Target, the arsenical resistance operon trans-acting repressor ArsD from Clostridiaceae: MSENCEIKIYEKALCCESGVCGPSVDPELLRITTVIRGLNKKGFGARRYNLSMHPMEFAKNPGLTELMKEKGMSVLPVTLMNGKIVKTGEYPSTEELSTWTGLQTEELEGSNDKLLTL

Starting antibody Fv, numbered sequentially along each chain: VH: EVQLVQSGAEVKKPGASVKVSCKASGYTSTAAIYHWVRQAPGQGLEWIGGILDVVEFPKYRQKFQGRVTMTADTSTSTVYMELSSLRSEDTAVYYCARVVIYRDSSGRRVLDDVWGQGTLVTVSS VL: DVQVTQSPSSLSASVGDRVTITCRSSQSLLLNDSPTWLSWYLHKPGKAPQLLIYEVSKRASGVPDRFSGSGSGTDFTLTISSLQPEDFATYYCMQTTLMPATFGQGTKVEIK

All structures and binding effects here are computed predictions, and none has been checked by experiment.

## Heavy 57 and 101

Problem: What does heavy Phe57→Asn + heavy Ile101→Val do?

Solution: Predicted affinity is far lower, and no reliable complex emerges. In the starting design, heavy Phe57 in CDR-H2 rests against target Leu51, Ser52 and Met73, while heavy Ile101 in CDR-H3 meets target Met56, Ala59 and Lys60. Both swaps remove hydrophobic surface, so either could be responsible.

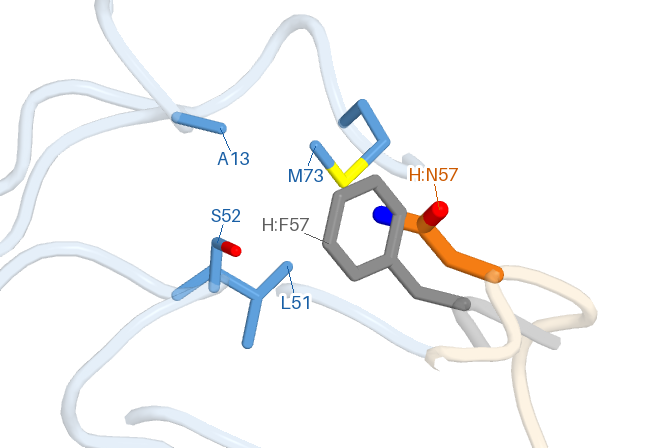
Heavy Phe57→Asn overlaid on the earlier pose, with the old side chain gray, the new orange, and target Leu51, Ser52 and Met73 blue. Each close-up shows one of several predicted models, with close polar atoms joined by dashes; the description keeps to bonds found in a majority of the models.

## Heavy 57

Problem: How does heavy Phe57→Trp fare?

Solution: The modelled interaction gets much weaker, leaving the binder's placement uncertain. Tryptophan remains aromatic, but its double ring may be too bulky beside target Leu51 and Met73.

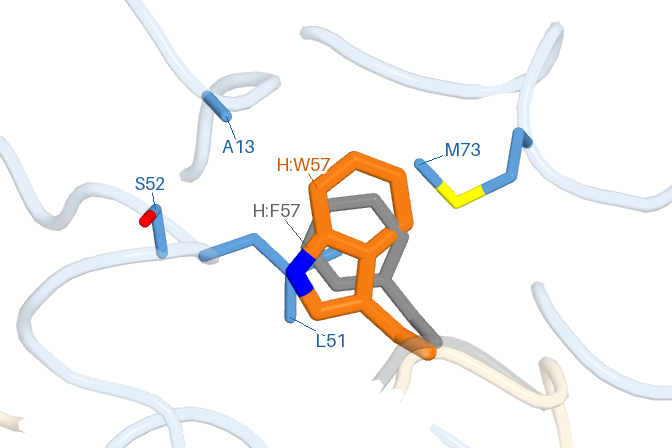
Heavy Phe57→Trp with target Ala13, Leu51, Ser52 and Met73.

## Heavy 52

Problem: What follows from heavy Leu52→Ile in CDR-H2?

Solution: The swap is predicted to be severely damaging. Leucine only grazes target Leu51, Phe58, Ala59 and Met68. Isoleucine branches closer to the backbone and may distort the loop, though no dependable structure confirms this.

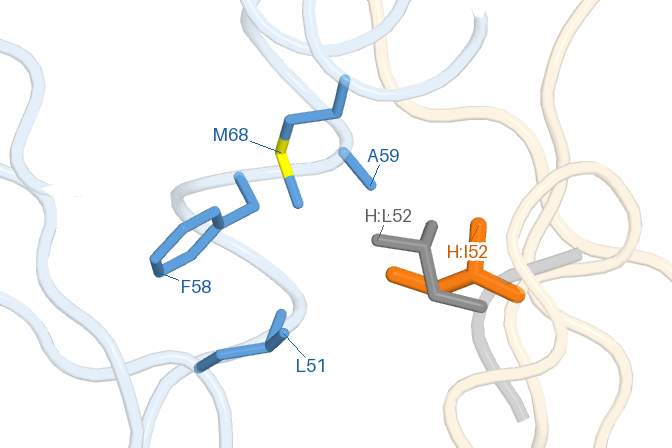
Heavy Leu52→Ile on the earlier pose, near target Leu51, Phe58, Ala59 and Met68.

## Light 34 and 99

Problem: What about light Ser34→Gly + light Met99→Gln?

Solution: Predicted binding is greatly reduced, with no convincing arrangement. Light Ser34 in CDR-L1 normally hydrogen-bonds to target Tyr49. Light Met99 in CDR-L3 lies against target Met53 and Pro55 and shares a backbone hydrogen bond with the former. Both the missing hydroxyl and the polar glutamine could contribute.

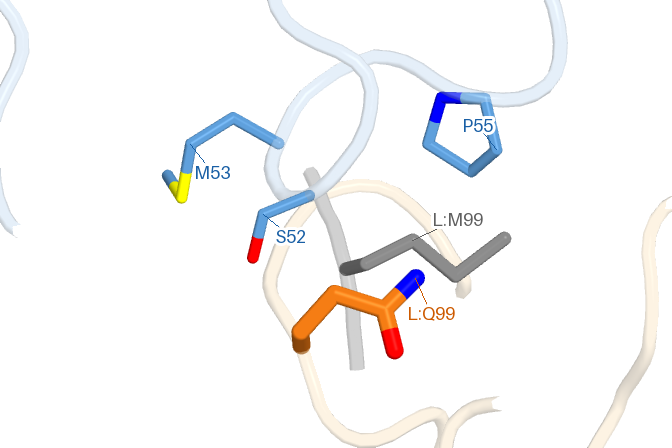
Light Met99→Gln with target Ser52, Met53 and Pro55.

## Heavy 33

Problem: What does heavy Ile33→Val in CDR-H1 change?

Solution: The predicted effect is strongly negative, and the complex becomes uncertain. Isoleucine sits against Pro55, Met56 and Ala59 on a target helix. Valine, one carbon smaller, probably covers this nonpolar patch less well.

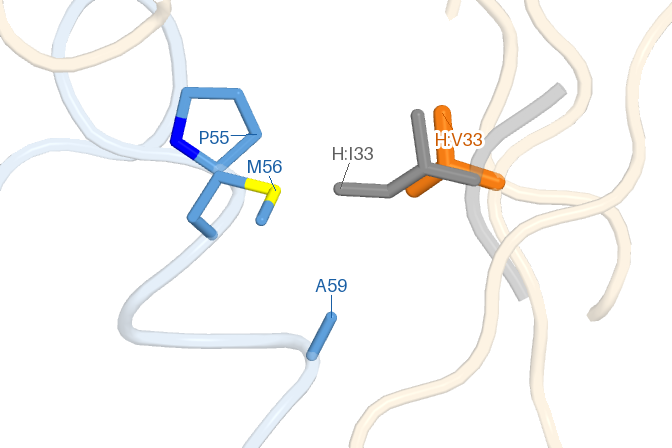
Heavy Ile33→Val on the earlier pose, facing target Pro55, Met56 and Ala59.

## Heavy 57 and light 33

Problem: How does heavy Phe57→Ile + light Asp33→Tyr compare?

Solution: Predicted affinity is much lower, without a trustworthy placement. One swap removes the ring beside target Leu51 and Met73. The other adds bulk where the CDR-L1 backbone hydrogen-bonds to target Lys8. Their effects cannot be separated.

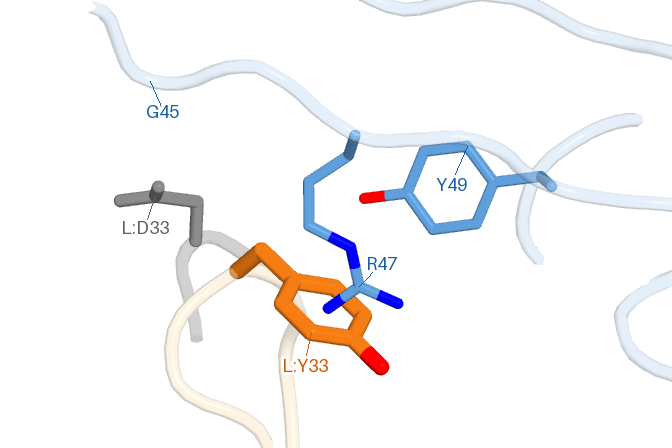
Light Asp33→Tyr on the earlier pose, near target Gly45, Arg47 and Tyr49.

## Heavy 58

Problem: What happens with heavy Pro58→Ala in CDR-H2?

Solution: The modelled interaction gets far weaker and its geometry unreliable. Contacts do not explain this, since the proline makes no consistent contact with the target. Its rigidity may help position neighboring heavy Phe57.

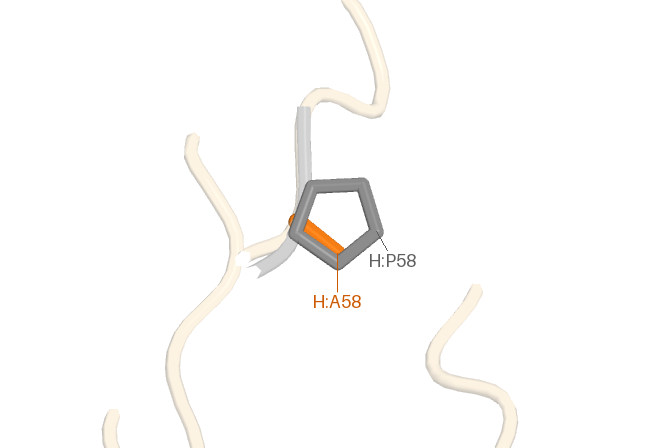
Heavy Pro58→Ala on the earlier pose, with no target residue close enough to show.

## Light 98

Problem: What does light Leu98→Met in CDR-L3 do?

Solution: Predicted binding is improved, and this replaces the start as the working design. Both side chains lean on target Met53, and heavy Lys59 loses its hydrogen bond to target Ser52, so the contacts offer no clear explanation. Flexible methionine may simply fit more easily.

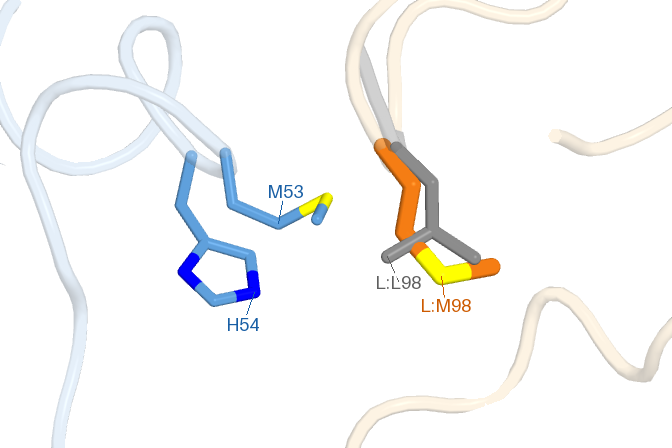
Light Leu98→Met beside target Met53 and His54.

## Heavy 33 revisited

Problem: How does heavy Ile33→His affect the working design?

Solution: It is predicted to be highly damaging, yielding no dependable complex. A flat, polar ring probably matches target Pro55, Met56 and Ala59 less well than isoleucine does.

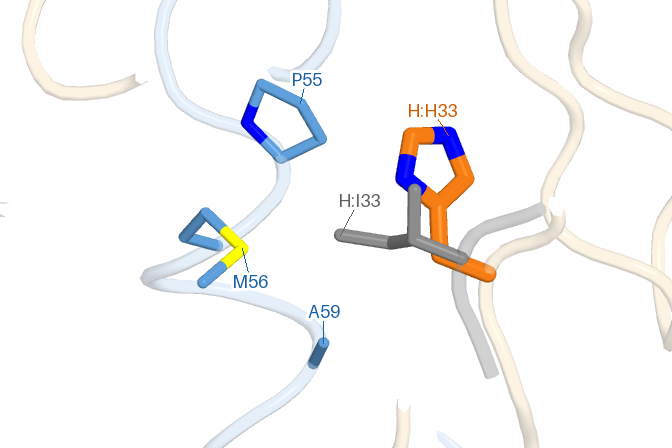
Heavy Ile33→His on the earlier pose, beside target Pro55, Met56 and Ala59.

## Heavy 33 and light 32

Problem: What comes of heavy Ile33→Thr + light Asn32→Tyr?

Solution: Predicted binding is sharply reduced, and the placement is unresolved. Threonine brings a hydroxyl to the same nonpolar patch, while tyrosine enlarges a CDR-L1 residue that has a backbone hydrogen bond with target Arg47. The other heavy 33 swaps make threonine a suspect, but tyrosine may contribute.

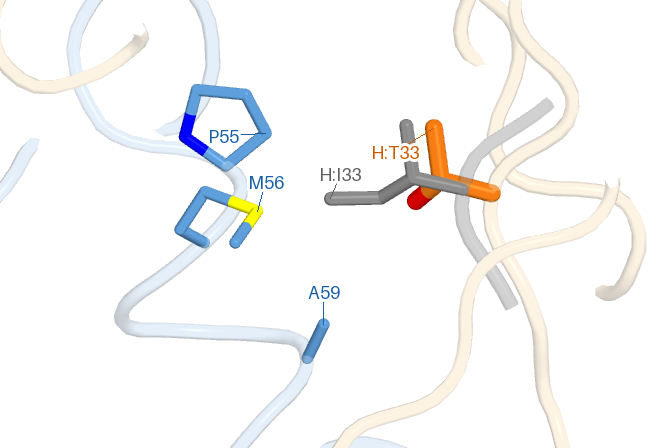
Heavy Ile33→Thr on the earlier pose, with target Pro55, Met56 and Ala59.

## Light 32

Problem: What about light Asn32→Gly?

Solution: Predicted affinity is higher, so the swap joins the working design. The backbone hydrogen bond with target Arg47 gives way to a faint touch, but light Leu31 now settles against target Arg47, Tyr49 and His54. Glycine's flexibility may permit this shift. It apparently outweighs losing light Asp33's backbone bond to target Lys8 and light Met98's contact with target Met53.

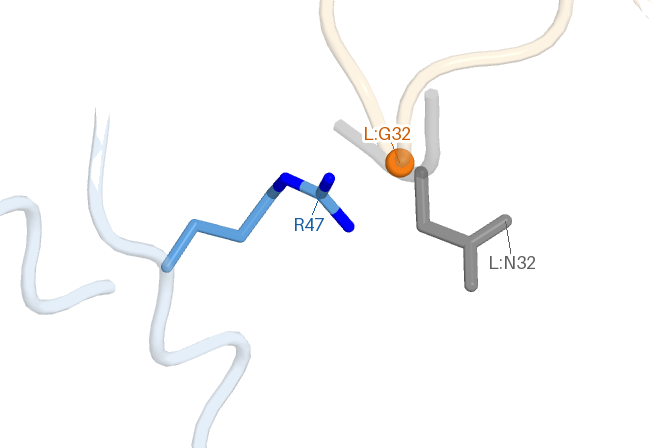
Light Asn32→Gly beside target Arg47.

## Heavy 52 and light 33

Problem: How does heavy Leu52→Phe + light Asp33→Gly fare?

Solution: The modelled interaction gets stronger, and both swaps are carried forward. Phenylalanine presses against target Leu51, Phe58, Ala59 and Met68, a hydrophobic cluster that leucine only brushes.

Light Asp33 has a salt bridge to target Lys8 but sits near the like charge of target Glu6. Glycine instead makes backbone hydrogen bonds with target Lys8 and Tyr49.

Elsewhere, heavy Ser29 and Lys59 gain hydrogen bonds to target Lys69 and Ser52 respectively, while light Ser34 loses those to target Tyr49 and Glu57. Neither swap can be credited alone.

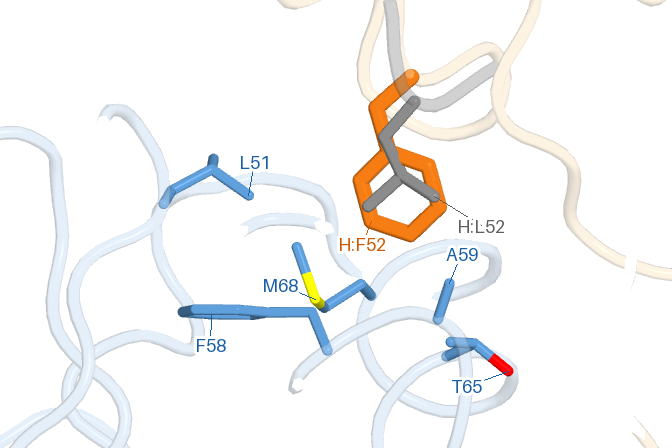
Heavy Leu52→Phe among target Leu51, Phe58, Ala59 and Met68.

## Heavy 57 revisited

Problem: What does heavy Phe57→His change?

Solution: Predicted binding is essentially unchanged, and the working design keeps phenylalanine. Histidine retains contact with target Leu51 and Ser52 but not Ala13 or Met73. Heavy Lys59 loses its bond to target Ser52, while light Ser34 gains contact with target Tyr49. A single flat ring may suffice, although the other swaps here were made in a different background.

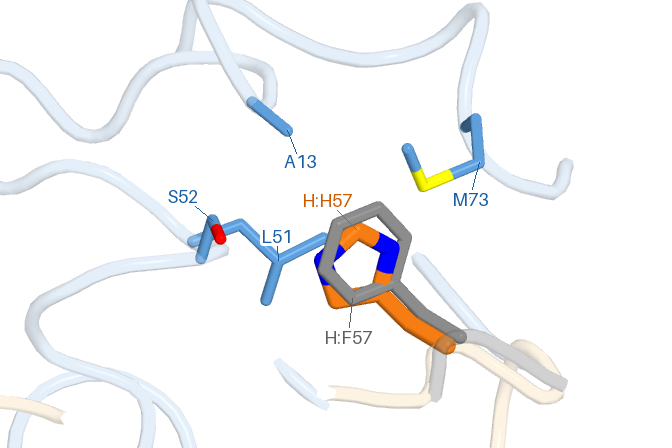
Heavy Phe57→His with target Ala13, Leu51, Ser52 and Met73.

## Heavy 29 and light 33

Problem: What follows from heavy Ser29→Met + light Gly33→Leu?

Solution: The predicted effect is negative, so neither is kept. In CDR-H1, methionine loses the backbone bond to target Lys69, merely skimming it and Glu66. Leucine makes no lasting contact, and the backbone bonds from light 32 and 33 disappear, although light Ser34 regains its hydrogen bonds. Either swap could account for the decline.

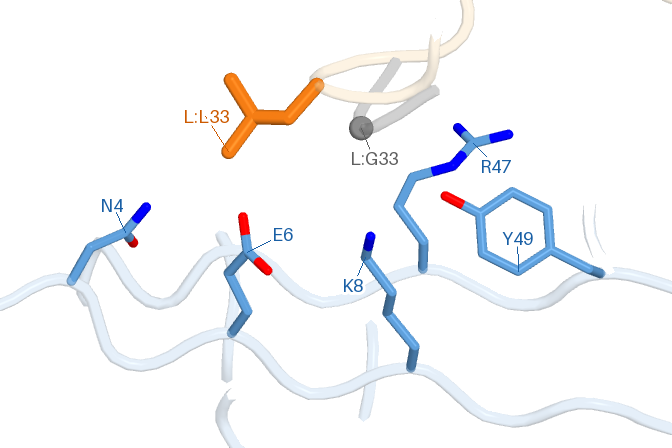
Light Gly33→Leu near target Glu6, Lys8, Arg47 and Tyr49.

## Light 34

Problem: What happens with light Ser34→Arg?

Solution: Predicted affinity is far lower, with no reliable complex. Serine lies against target Glu57. Arginine could in principle pair with that acid, but it may be too large or be repelled by nearby target Arg47 and Arg48.

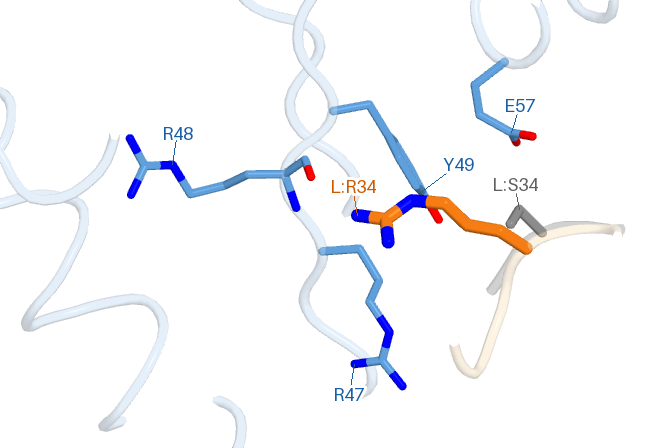
Light Ser34→Arg on the earlier pose, near target Arg47, Arg48, Tyr49 and Glu57.

## What the predictions favor

The best design carries heavy Leu52→Phe + light Asn32→Gly + light Asp33→Gly + light Leu98→Met, and its predicted binding is greatly improved over the start.

Its sequence: VH: EVQLVQSGAEVKKPGASVKVSCKASGYTSTAAIYHWVRQAPGQGLEWIGGIFDVVEFPKYRQKFQGRVTMTADTSTSTVYMELSSLRSEDTAVYYCARVVIYRDSSGRRVLDDVWGQGTLVTVSS VL: DVQVTQSPSSLSASVGDRVTITCRSSQSLLLGGSPTWLSWYLHKPGKAPQLLIYEVSKRASGVPDRFSGSGSGTDFTLTISSLQPEDFATYYCMQTTMMPATFGQGTKVEIK

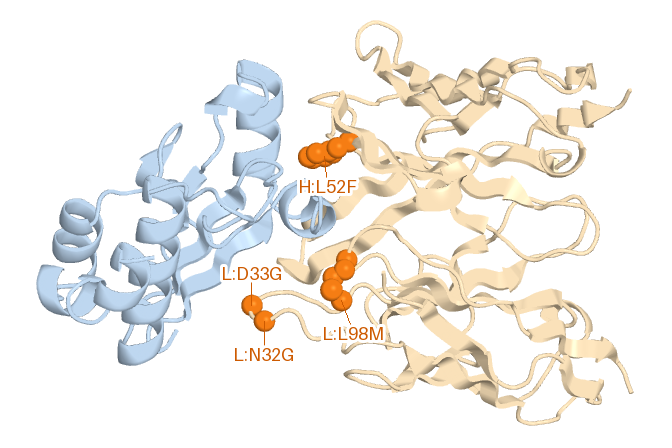
The final complex, with the target pale blue, the binder pale orange and changed side chains as orange spheres.

The predictions favor closely fitted hydrophobic side chains: isoleucine at heavy 33 and 101 against target Met56 and Ala59, phenylalanine at heavy 52 by target Phe58 and Met68, a single aromatic ring at heavy 57, and methionine at light 98 and 99 near target Met53. In CDR-L1, they favor glycine at light 32 and 33, with backbone bonds to target Lys8 and Tyr49, followed by serine at light 34. Light Trp37, never varied, contacts target Met56, Glu57 and Lys60.

They argue against smaller or polar residues at heavy 33, isoleucine at heavy 52, tryptophan at heavy 57 and alanine in place of heavy Pro58. Bulk at light 32 through 34 also looks unfavorable, though only arginine at light 34 was tested alone.